Designing a minibinder against a four helix bundle protein

The target was a four helix bundle protein from Sorangiineae bacterium MSr11367.

Target sequence: MQANPTHRPSGFHVLELAIQAIELLRPTVAHIRRCDRDLGEQLRRALSSVALNIAEGDRSQGGHRIARFSTAAGSNGESRAALRVAVAWGYVHTHEIEAGEALLNRVAAMLHRLGALR

Starting binder sequence: VDDEIRREARRLFRAPISAHNFLLRVARPIERKGGPDDPTAKPIYSFANAVFNAFLELYDAIMDA

Folding the sequences together gives this model.
């Protein structure tokens, strides 16, 4: 589905989705932590960083705003990578992370649109 | 679509998240016991993912309308 060029996500909207991604992935993160404490903590920190940087960027202007959204996008990528690493190690299967990846992909797309609008 | 509808859609999306997590709570121990192709766990995962993806598509459509 092609994004409507006249519709813009707000920072609040993207922040809500980032929080919802944490809520969706919480049981999966807990399981990964039980299998591999270091990977699970890395994923937990990366997911938190997405939300915290969106919140900071939303309250900022100019270059600081762009930098915070860029950091959030990087943490979003790190979160998706950590999930794939967990699959590669056999801690979880792909079907267990499919919904979480879909939601994180939406967050990434919205962060890109917010950055492109500057 | 007006901003009130967008706000309501954001609030309502919490229900699909809760439902998905419940279905995973059901399926995960069954899969752990019977493997990734367990004939009970596999349909539950398929249903959970299909339903969540449908809600995400609906959510996107509302936000883009």
């Amino acid at each position: 589905m092609q994004a409507n060029p006249t519709h813009r996500p707000s920072g609040f909207h993207v922040l809500e989705l980032a929080i919802q991604a944490i809520e969706l992935l919480r049981p999966t993160v807990a399981h990964i932590r039980r299998c591999d404490r270091d990977l699970g903590e890395q994923l937990r920190r990366a997911l938190s960083s997405v939300a915290l940087n969106i919140a900071e960027g939303d309250r900022s202007q100019g270059g600081h705003r762009i930098a915070r959204f860029s950091t959030a996008a990087g943490s979003n990528g790190e979160s998706r990578a950590a999930l794939r690493v967990a699959v590669a190690w056999g801690y979880v299967h792909t079907h267990e992370i499919e919904a979480g990846e879909a939601l994180l992909n939406r967050v990434a797309a919205m962060l890109h649109r917010l950055g492109a609008l500057r | 679509v007006d901003d009130e509808i967008r706000r309501e859609a954001r609030r309502l999306f919490r229900a699909p998240i809760s439902a998905h997590n419940f279905l995973l709570r059901v399926a995960r121990p069954i899969e752990r016991k019977g493997g990734p192709d367990d004939p009970t766990a596999k349909p539950i995962y398929s249903f959970a993912n299909a339903v969540f993806n449908a809600f995400l598509e609906l959510y996107d459509a509302i936000m883009d309308a």

Nothing here was measured experimentally; all structures and binding effects are computational predictions.

Computationally, the first variant, with binder mutations isoleucine 17 to arginine and glutamate 31 to leucine, bound less well than the starting design. Ile17 had rested against the target's Gln20, Glu23 and Leu24, and arginine added a hydrogen bond to Gln20 and a salt bridge to Glu23. Leu31, however, could not keep the glutamate's hydrogen bonds to target His93 and His95, and binder Asn21 and Arg28 lost hydrogen bonds too. Those losses may have outweighed the gains, so the starting sequence remained the working design.

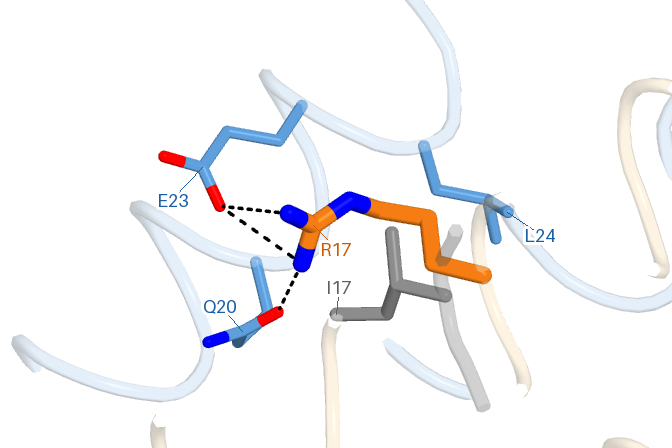
Isoleucine 17 to arginine beside target Gln20, Glu23 and Leu24, with the old side chain gray, the new one orange and target residues blue. Dashes in these pictures mark polar contacts in a single prediction; only those that persist from model to model count as bonds in the text.

The predicted result of changing leucine 56 to valine was a loss of binding. Leucine, on the binder's second helix, touched target Ala102 and Arg106, whereas valine kept only Arg106. The shorter side chain probably could not reach the small alanine.

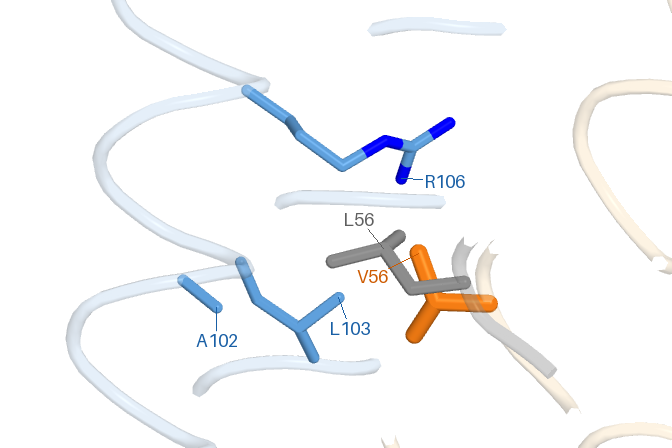
Leucine 56 to valine, with target Ala102, Leu103 and Arg106.

Proline 36 to alanine seemed inconsequential for modelled binding and was not kept. This loop proline lay against target His93, which alanine only grazed, suggesting that the contact contributed little.

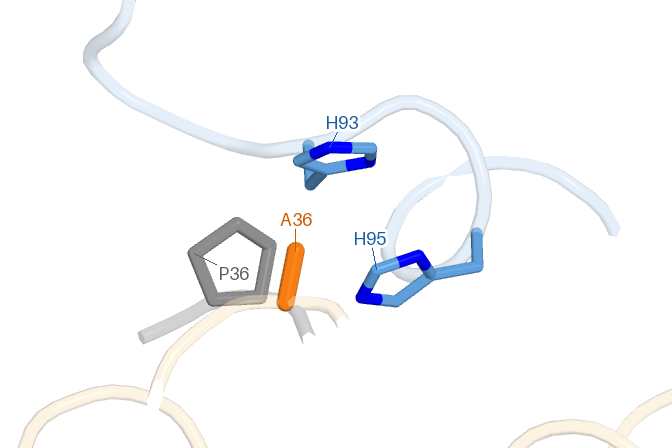
Proline 36 to alanine, with target His93 and His95.

Compared with the working design, the binder carrying phenylalanine 52 to leucine showed a large loss of predicted affinity. The phenylalanine had sat against target Leu24 and Ala99. The variant could not be placed reliably on the target, so its contacts are unknown, but a smaller aliphatic group may have failed to fill this hydrophobic site.

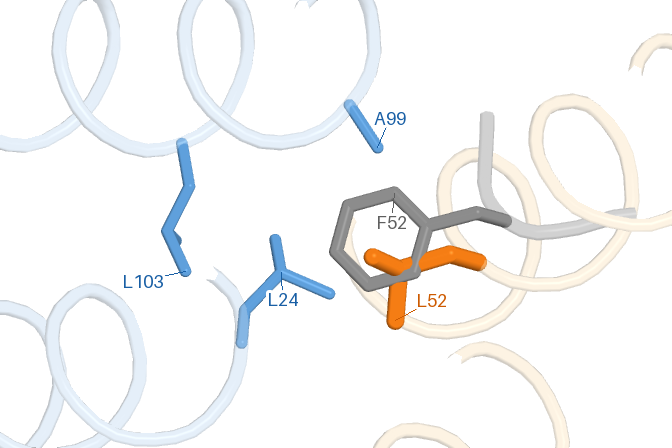
Phenylalanine 52 to leucine, with target Leu24, Ala99 and Leu103.

The variant with histidine 20 to tyrosine and tyrosine 59 to phenylalanine showed reduced binding in the model. Tyr20 kept the histidine's contacts with target Leu24 and Ala99. Phe59 still touched target His13 and Leu17 but, lacking a hydroxyl, lost the hydrogen bond to His13. Either that loss or the larger ring at position 20 could have been responsible.

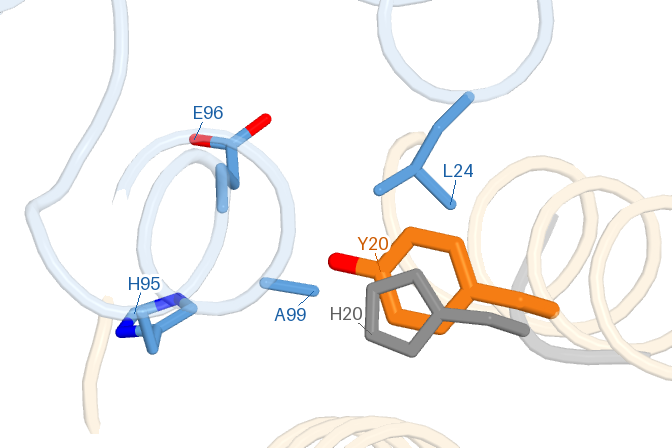
Histidine 20 to tyrosine, with target Leu24, His95, Glu96 and Ala99.

With arginine 32 to asparagine, the binder was computed to bind comparably to the working design, which stayed as it was. The mutation removed a positive charge close to target Arg34, but asparagine found no lasting partner, and binder Arg28 lost its hydrogen bond to target Thr28. Any relief from repulsion was apparently small or offset.

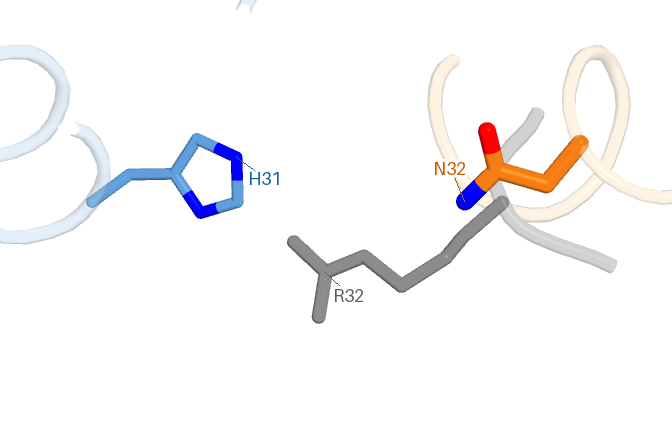
Arginine 32 to asparagine, with target His31.

For leucine 24 to glutamate together with leucine 56 to isoleucine, the prediction was a loss. The binder's position 24 hardly met the target in either form, although glutamate brought a negative charge near target Glu96. Ile56 kept target Arg106 and lost Ala102, just as valine had. That repetition hinted that beta-branched side chains fit poorly here, though Glu24 may have shared the cost.

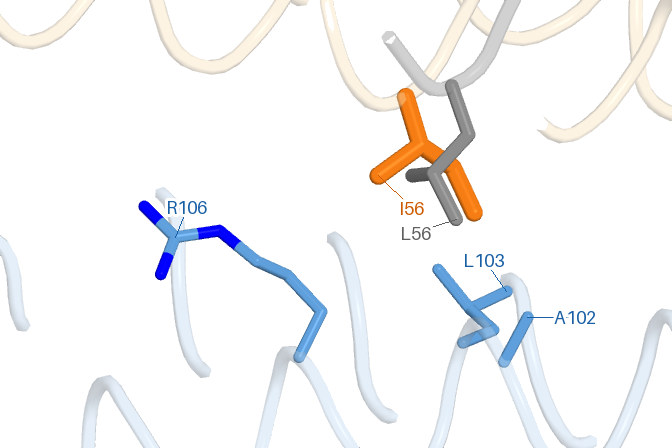
Leucine 56 to isoleucine, with target Ala102, Leu103 and Arg106.

Combining leucine 56 to glutamate with methionine 63 to aspartate appeared highly unfavorable to predicted binding. No trustworthy complex emerged. Leu56 had covered target Ala102 and Arg106, and Met63 had leaned on target His13. Carboxylates are costly to shield from water, which could explain the result despite the nearby arginine.

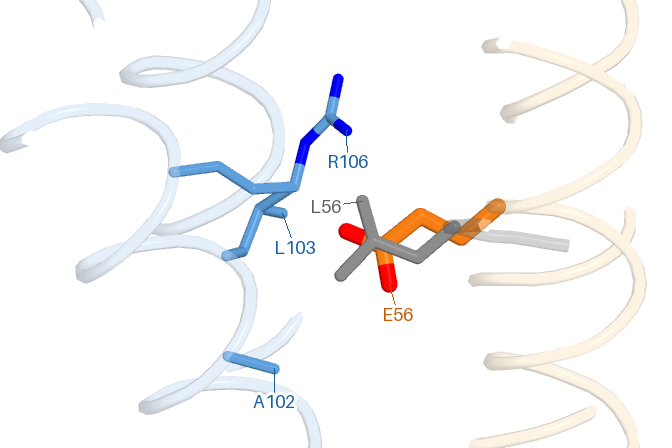
Leucine 56 to glutamate, with target Ala102, Leu103 and Arg106.

Relative to the working design, tyrosine 45 to phenylalanine brought a gain in predicted affinity. Both rings lay against target His95 and Glu96, and the tyrosine hydroxyl had made no hydrogen bond to the target. Removing it may have spared a polar group from partial burial. Binder Arg28 also settled against target Thr28 and Glu96, while binder Glu31 lost its hydrogen bond to His93. This variant became the working design.

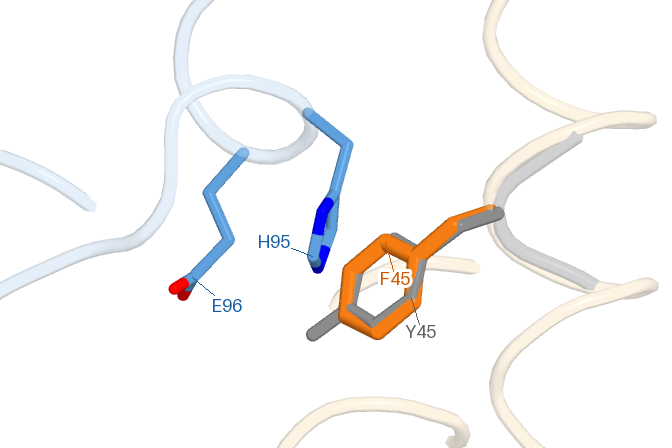
Tyrosine 45 to phenylalanine, with target His95 and Glu96.

The asparagine 49 to threonine variant showed sharply reduced computed binding. Asparagine had hydrogen bonded to the backbone of target His95 and rested on Glu98. Threonine scarcely reached either, and binder Asn53 lost its own hydrogen bond to Glu98. Being polar was evidently not enough without the amide's reach and geometry.

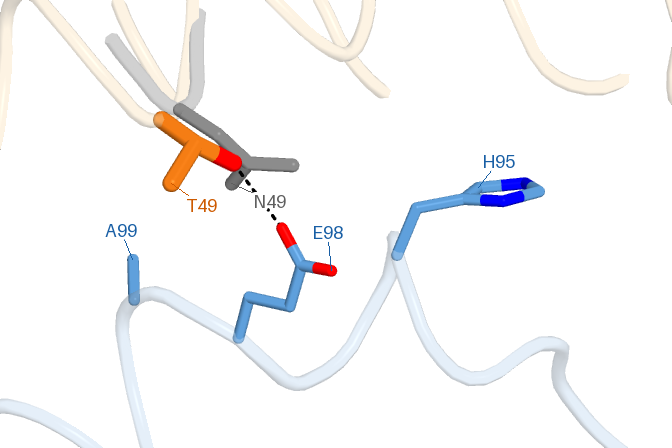
Asparagine 49 to threonine, with target His95, Glu98 and Ala99.

In the calculations, a binder carrying tyrosine 59 to serine and aspartate 60 to leucine compared unfavorably with the working design. Serine gave up the ring's contacts with target His13 and Leu17. Leu60 still touched target Arg106 but could not form the aspartate's salt bridge. This pair alone could not show which loss mattered.

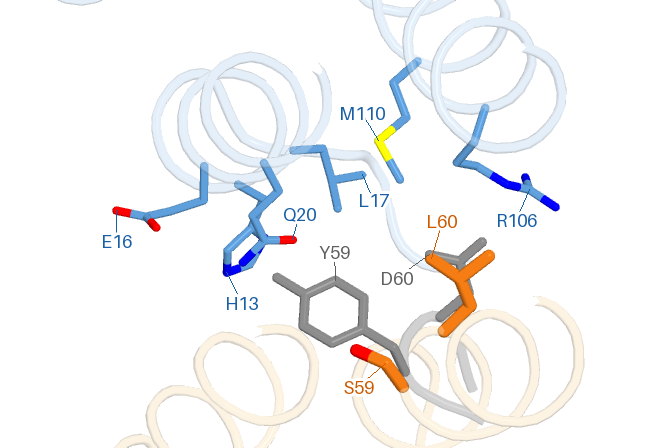
Tyrosine 59 to serine and aspartate 60 to leucine, with target His13, Leu17, Arg106 and Met110.

The predicted effect of arginine 28 to tyrosine was a large loss. Arginine had made a hydrogen bond to target Thr28 and a salt bridge to Glu96. Tyrosine hydrogen bonded to both and also touched target Pro27 and His31, yet carried no charge. The extra contacts probably could not replace the ion pair.

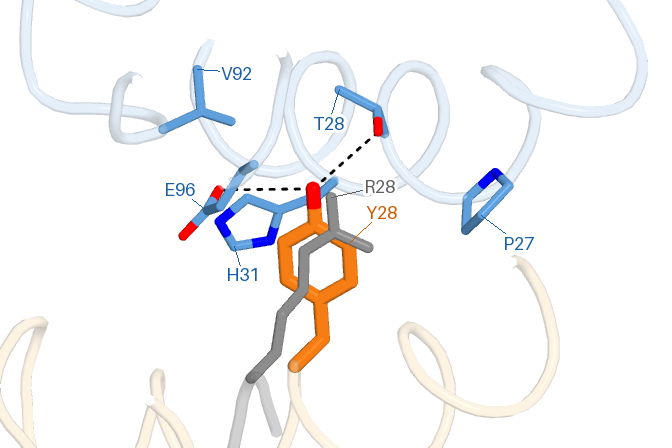
Arginine 28 to tyrosine, with target Pro27, Thr28, His31 and Glu96.

Serine 46 to arginine with aspartate 60 to leucine seemed favorable to modelled binding, and both entered the working design. Neither residue at position 46 had a persistent target contact. Leu60 lay against target Leu17 and Arg106, binder Glu57 took over the salt bridge to Arg106, and binder Phe52 gained contact with target Leu103. Adding hydrophobic contact while preserving an ion pair is a plausible explanation, but neither mutation was tested alone. The result also cast suspicion on Ser59 in the earlier pairing with Leu60.

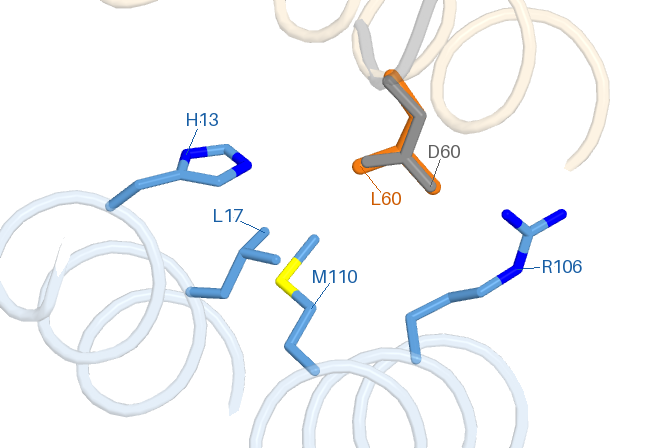
Aspartate 60 to leucine, with target His13, Leu17, Arg106 and Met110.

Against this new working design, asparagine 49 to lysine showed a steep drop in expected affinity. Lysine formed a salt bridge with target Glu98 but gave up the asparagine's hydrogen bonds to that residue and to the His95 backbone. Binder Phe45 also lost contact with target Glu96. Both threonine and lysine had now lost the backbone bond, suggesting that it was the essential feature.

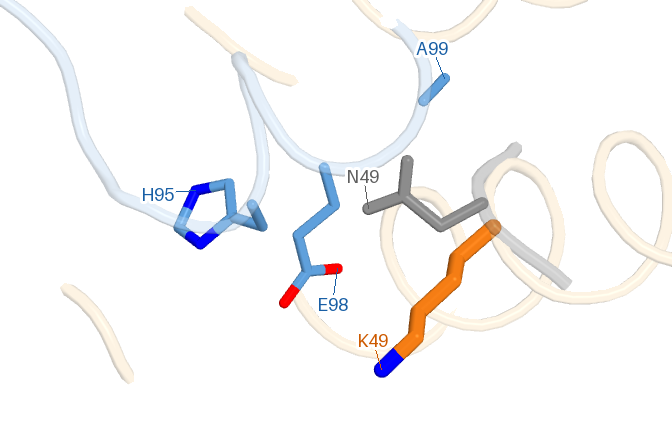
Asparagine 49 to lysine, with target His95, Glu98 and Ala99.

The variant combining proline 36 to leucine and tyrosine 59 to serine showed weaker predicted binding. Leu36 reached target His93, which the proline no longer held, but binder Glu31 lost its contact there. Tyr59 by now only brushed target Glu16, Leu17 and Gln20, and serine made no stable contact. These small shifts did not clearly explain the decline, although every variant replacing Tyr59 had fared worse.

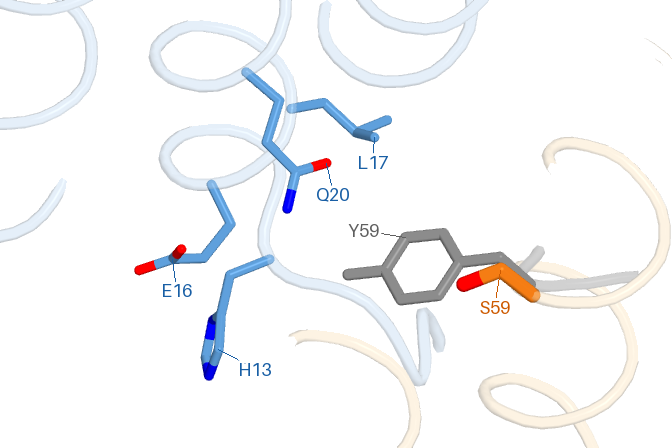
Tyrosine 59 to serine, with target His13, Glu16, Leu17 and Gln20.

Computationally, leucine 24 to alanine plus arginine 32 to phenylalanine bound less well than the working design. Phe32 traded the arginine's hydrogen bond with target His31 for contact with target Tyr91, and Ala24 lost a marginal contact with target Glu96. Binder Arg28 also lost its hydrogen bond to Thr28. The binder's Leu24 may have supported its neighbors, but it was never mutated alone.

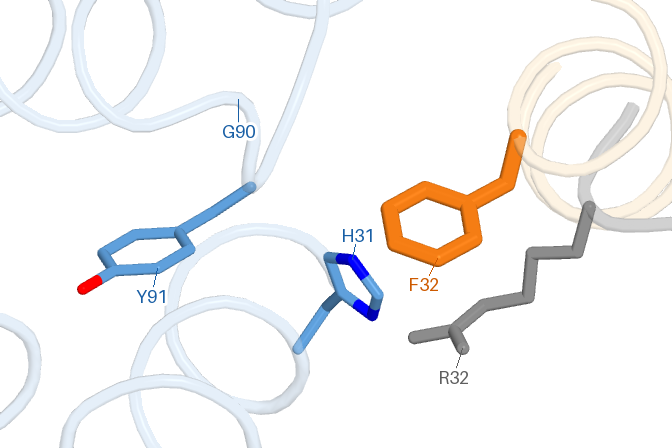
Arginine 32 to phenylalanine, with target His31, Gly90 and Tyr91.

For arginine 10 to tyrosine with phenylalanine 13 to serine, the prediction was essentially no change, and neither was kept. Tyr10 retained contact with target Glu16 and added Gln20, while Ser13 replaced the ring's packing against Gln20 with a hydrogen bond. This end of the binder's first helix seemed tolerant, unless the two effects cancelled.

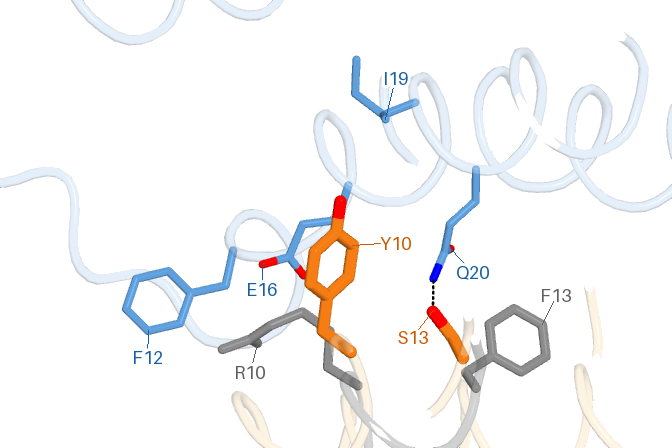
Arginine 10 to tyrosine and phenylalanine 13 to serine, with target Phe12, Glu16, Ile19 and Gln20.

Histidine 20 to isoleucine together with arginine 28 to asparagine appeared very unfavorable to computed binding. The model found no dependable binding arrangement. The pair removed both the ring facing target Leu24 and Ala99 and the charge that paired with Glu96. The tyrosine variant had already suggested that losing Arg28 was costly, but Ile20 may have contributed.

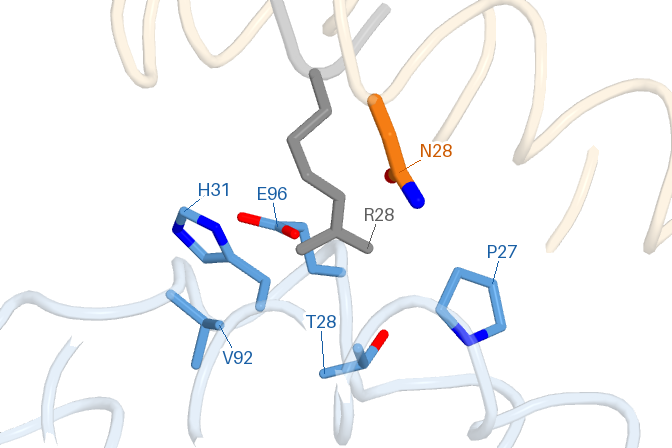
Arginine 28 to asparagine, with target Pro27, Thr28, His31 and Glu96.

In comparison with the working design, arginine 10 to valine showed a gain in predicted affinity and was kept. Both side chains rested on target Glu16, and the arginine had formed no salt bridge with it. The contacts did not explain the improvement.

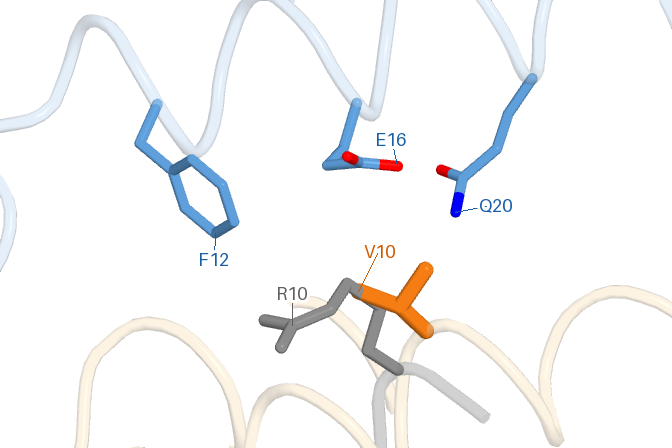
Arginine 10 to valine, with target Phe12, Glu16 and Gln20.

That variant was the best overall, carrying arginine 10 to valine, tyrosine 45 to phenylalanine, serine 46 to arginine and aspartate 60 to leucine. It was predicted to bind far better than the starting design, with a confidently modelled interface.

Final binder sequence: VDDEIRREAVRLFRAPISAHNFLLRVARPIERKGGPDDPTAKPIFRFANAVFNAFLELYLAIMDA

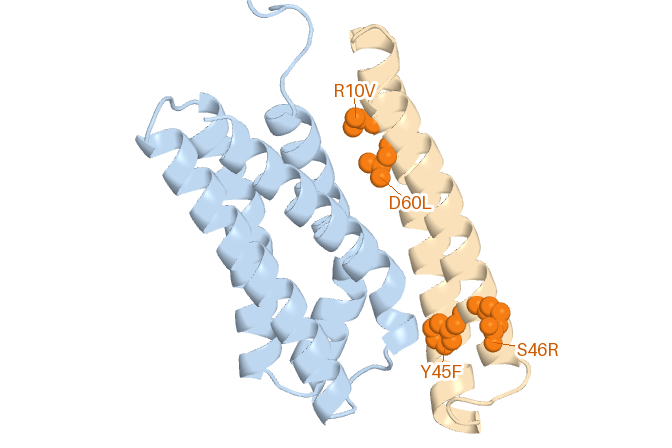
The final complex, with the target pale blue, the binder pale orange and side chains that differ from the start as orange spheres.

For this target, the predictions favor covering its Leu24, Ala99, Ala102 and Leu103 with well-fitted side chains: the binder's aromatic Phe52 and its Leu56, alongside Ile17 and His20, which were only changed in pairs. They also favor two specific polar anchors, binder Asn49 bonding to the target's His95 backbone and binder Arg28 pairing with target Glu96. Over target His95 and Glu96, they prefer a ring without a hydroxyl at binder position 45.

Toward the other end, the predictions favor valine at binder position 10 and, less certainly, keeping Tyr59 and placing Leu60 against target Arg106, with binder Glu57 supplying the salt bridge. Arg46 was carried along without a clear role. They argue against shrinking Phe52, putting beta-branched or acidic residues at position 56, removing the charge at position 28, or trading Asn49's backbone hydrogen bond for a salt bridge.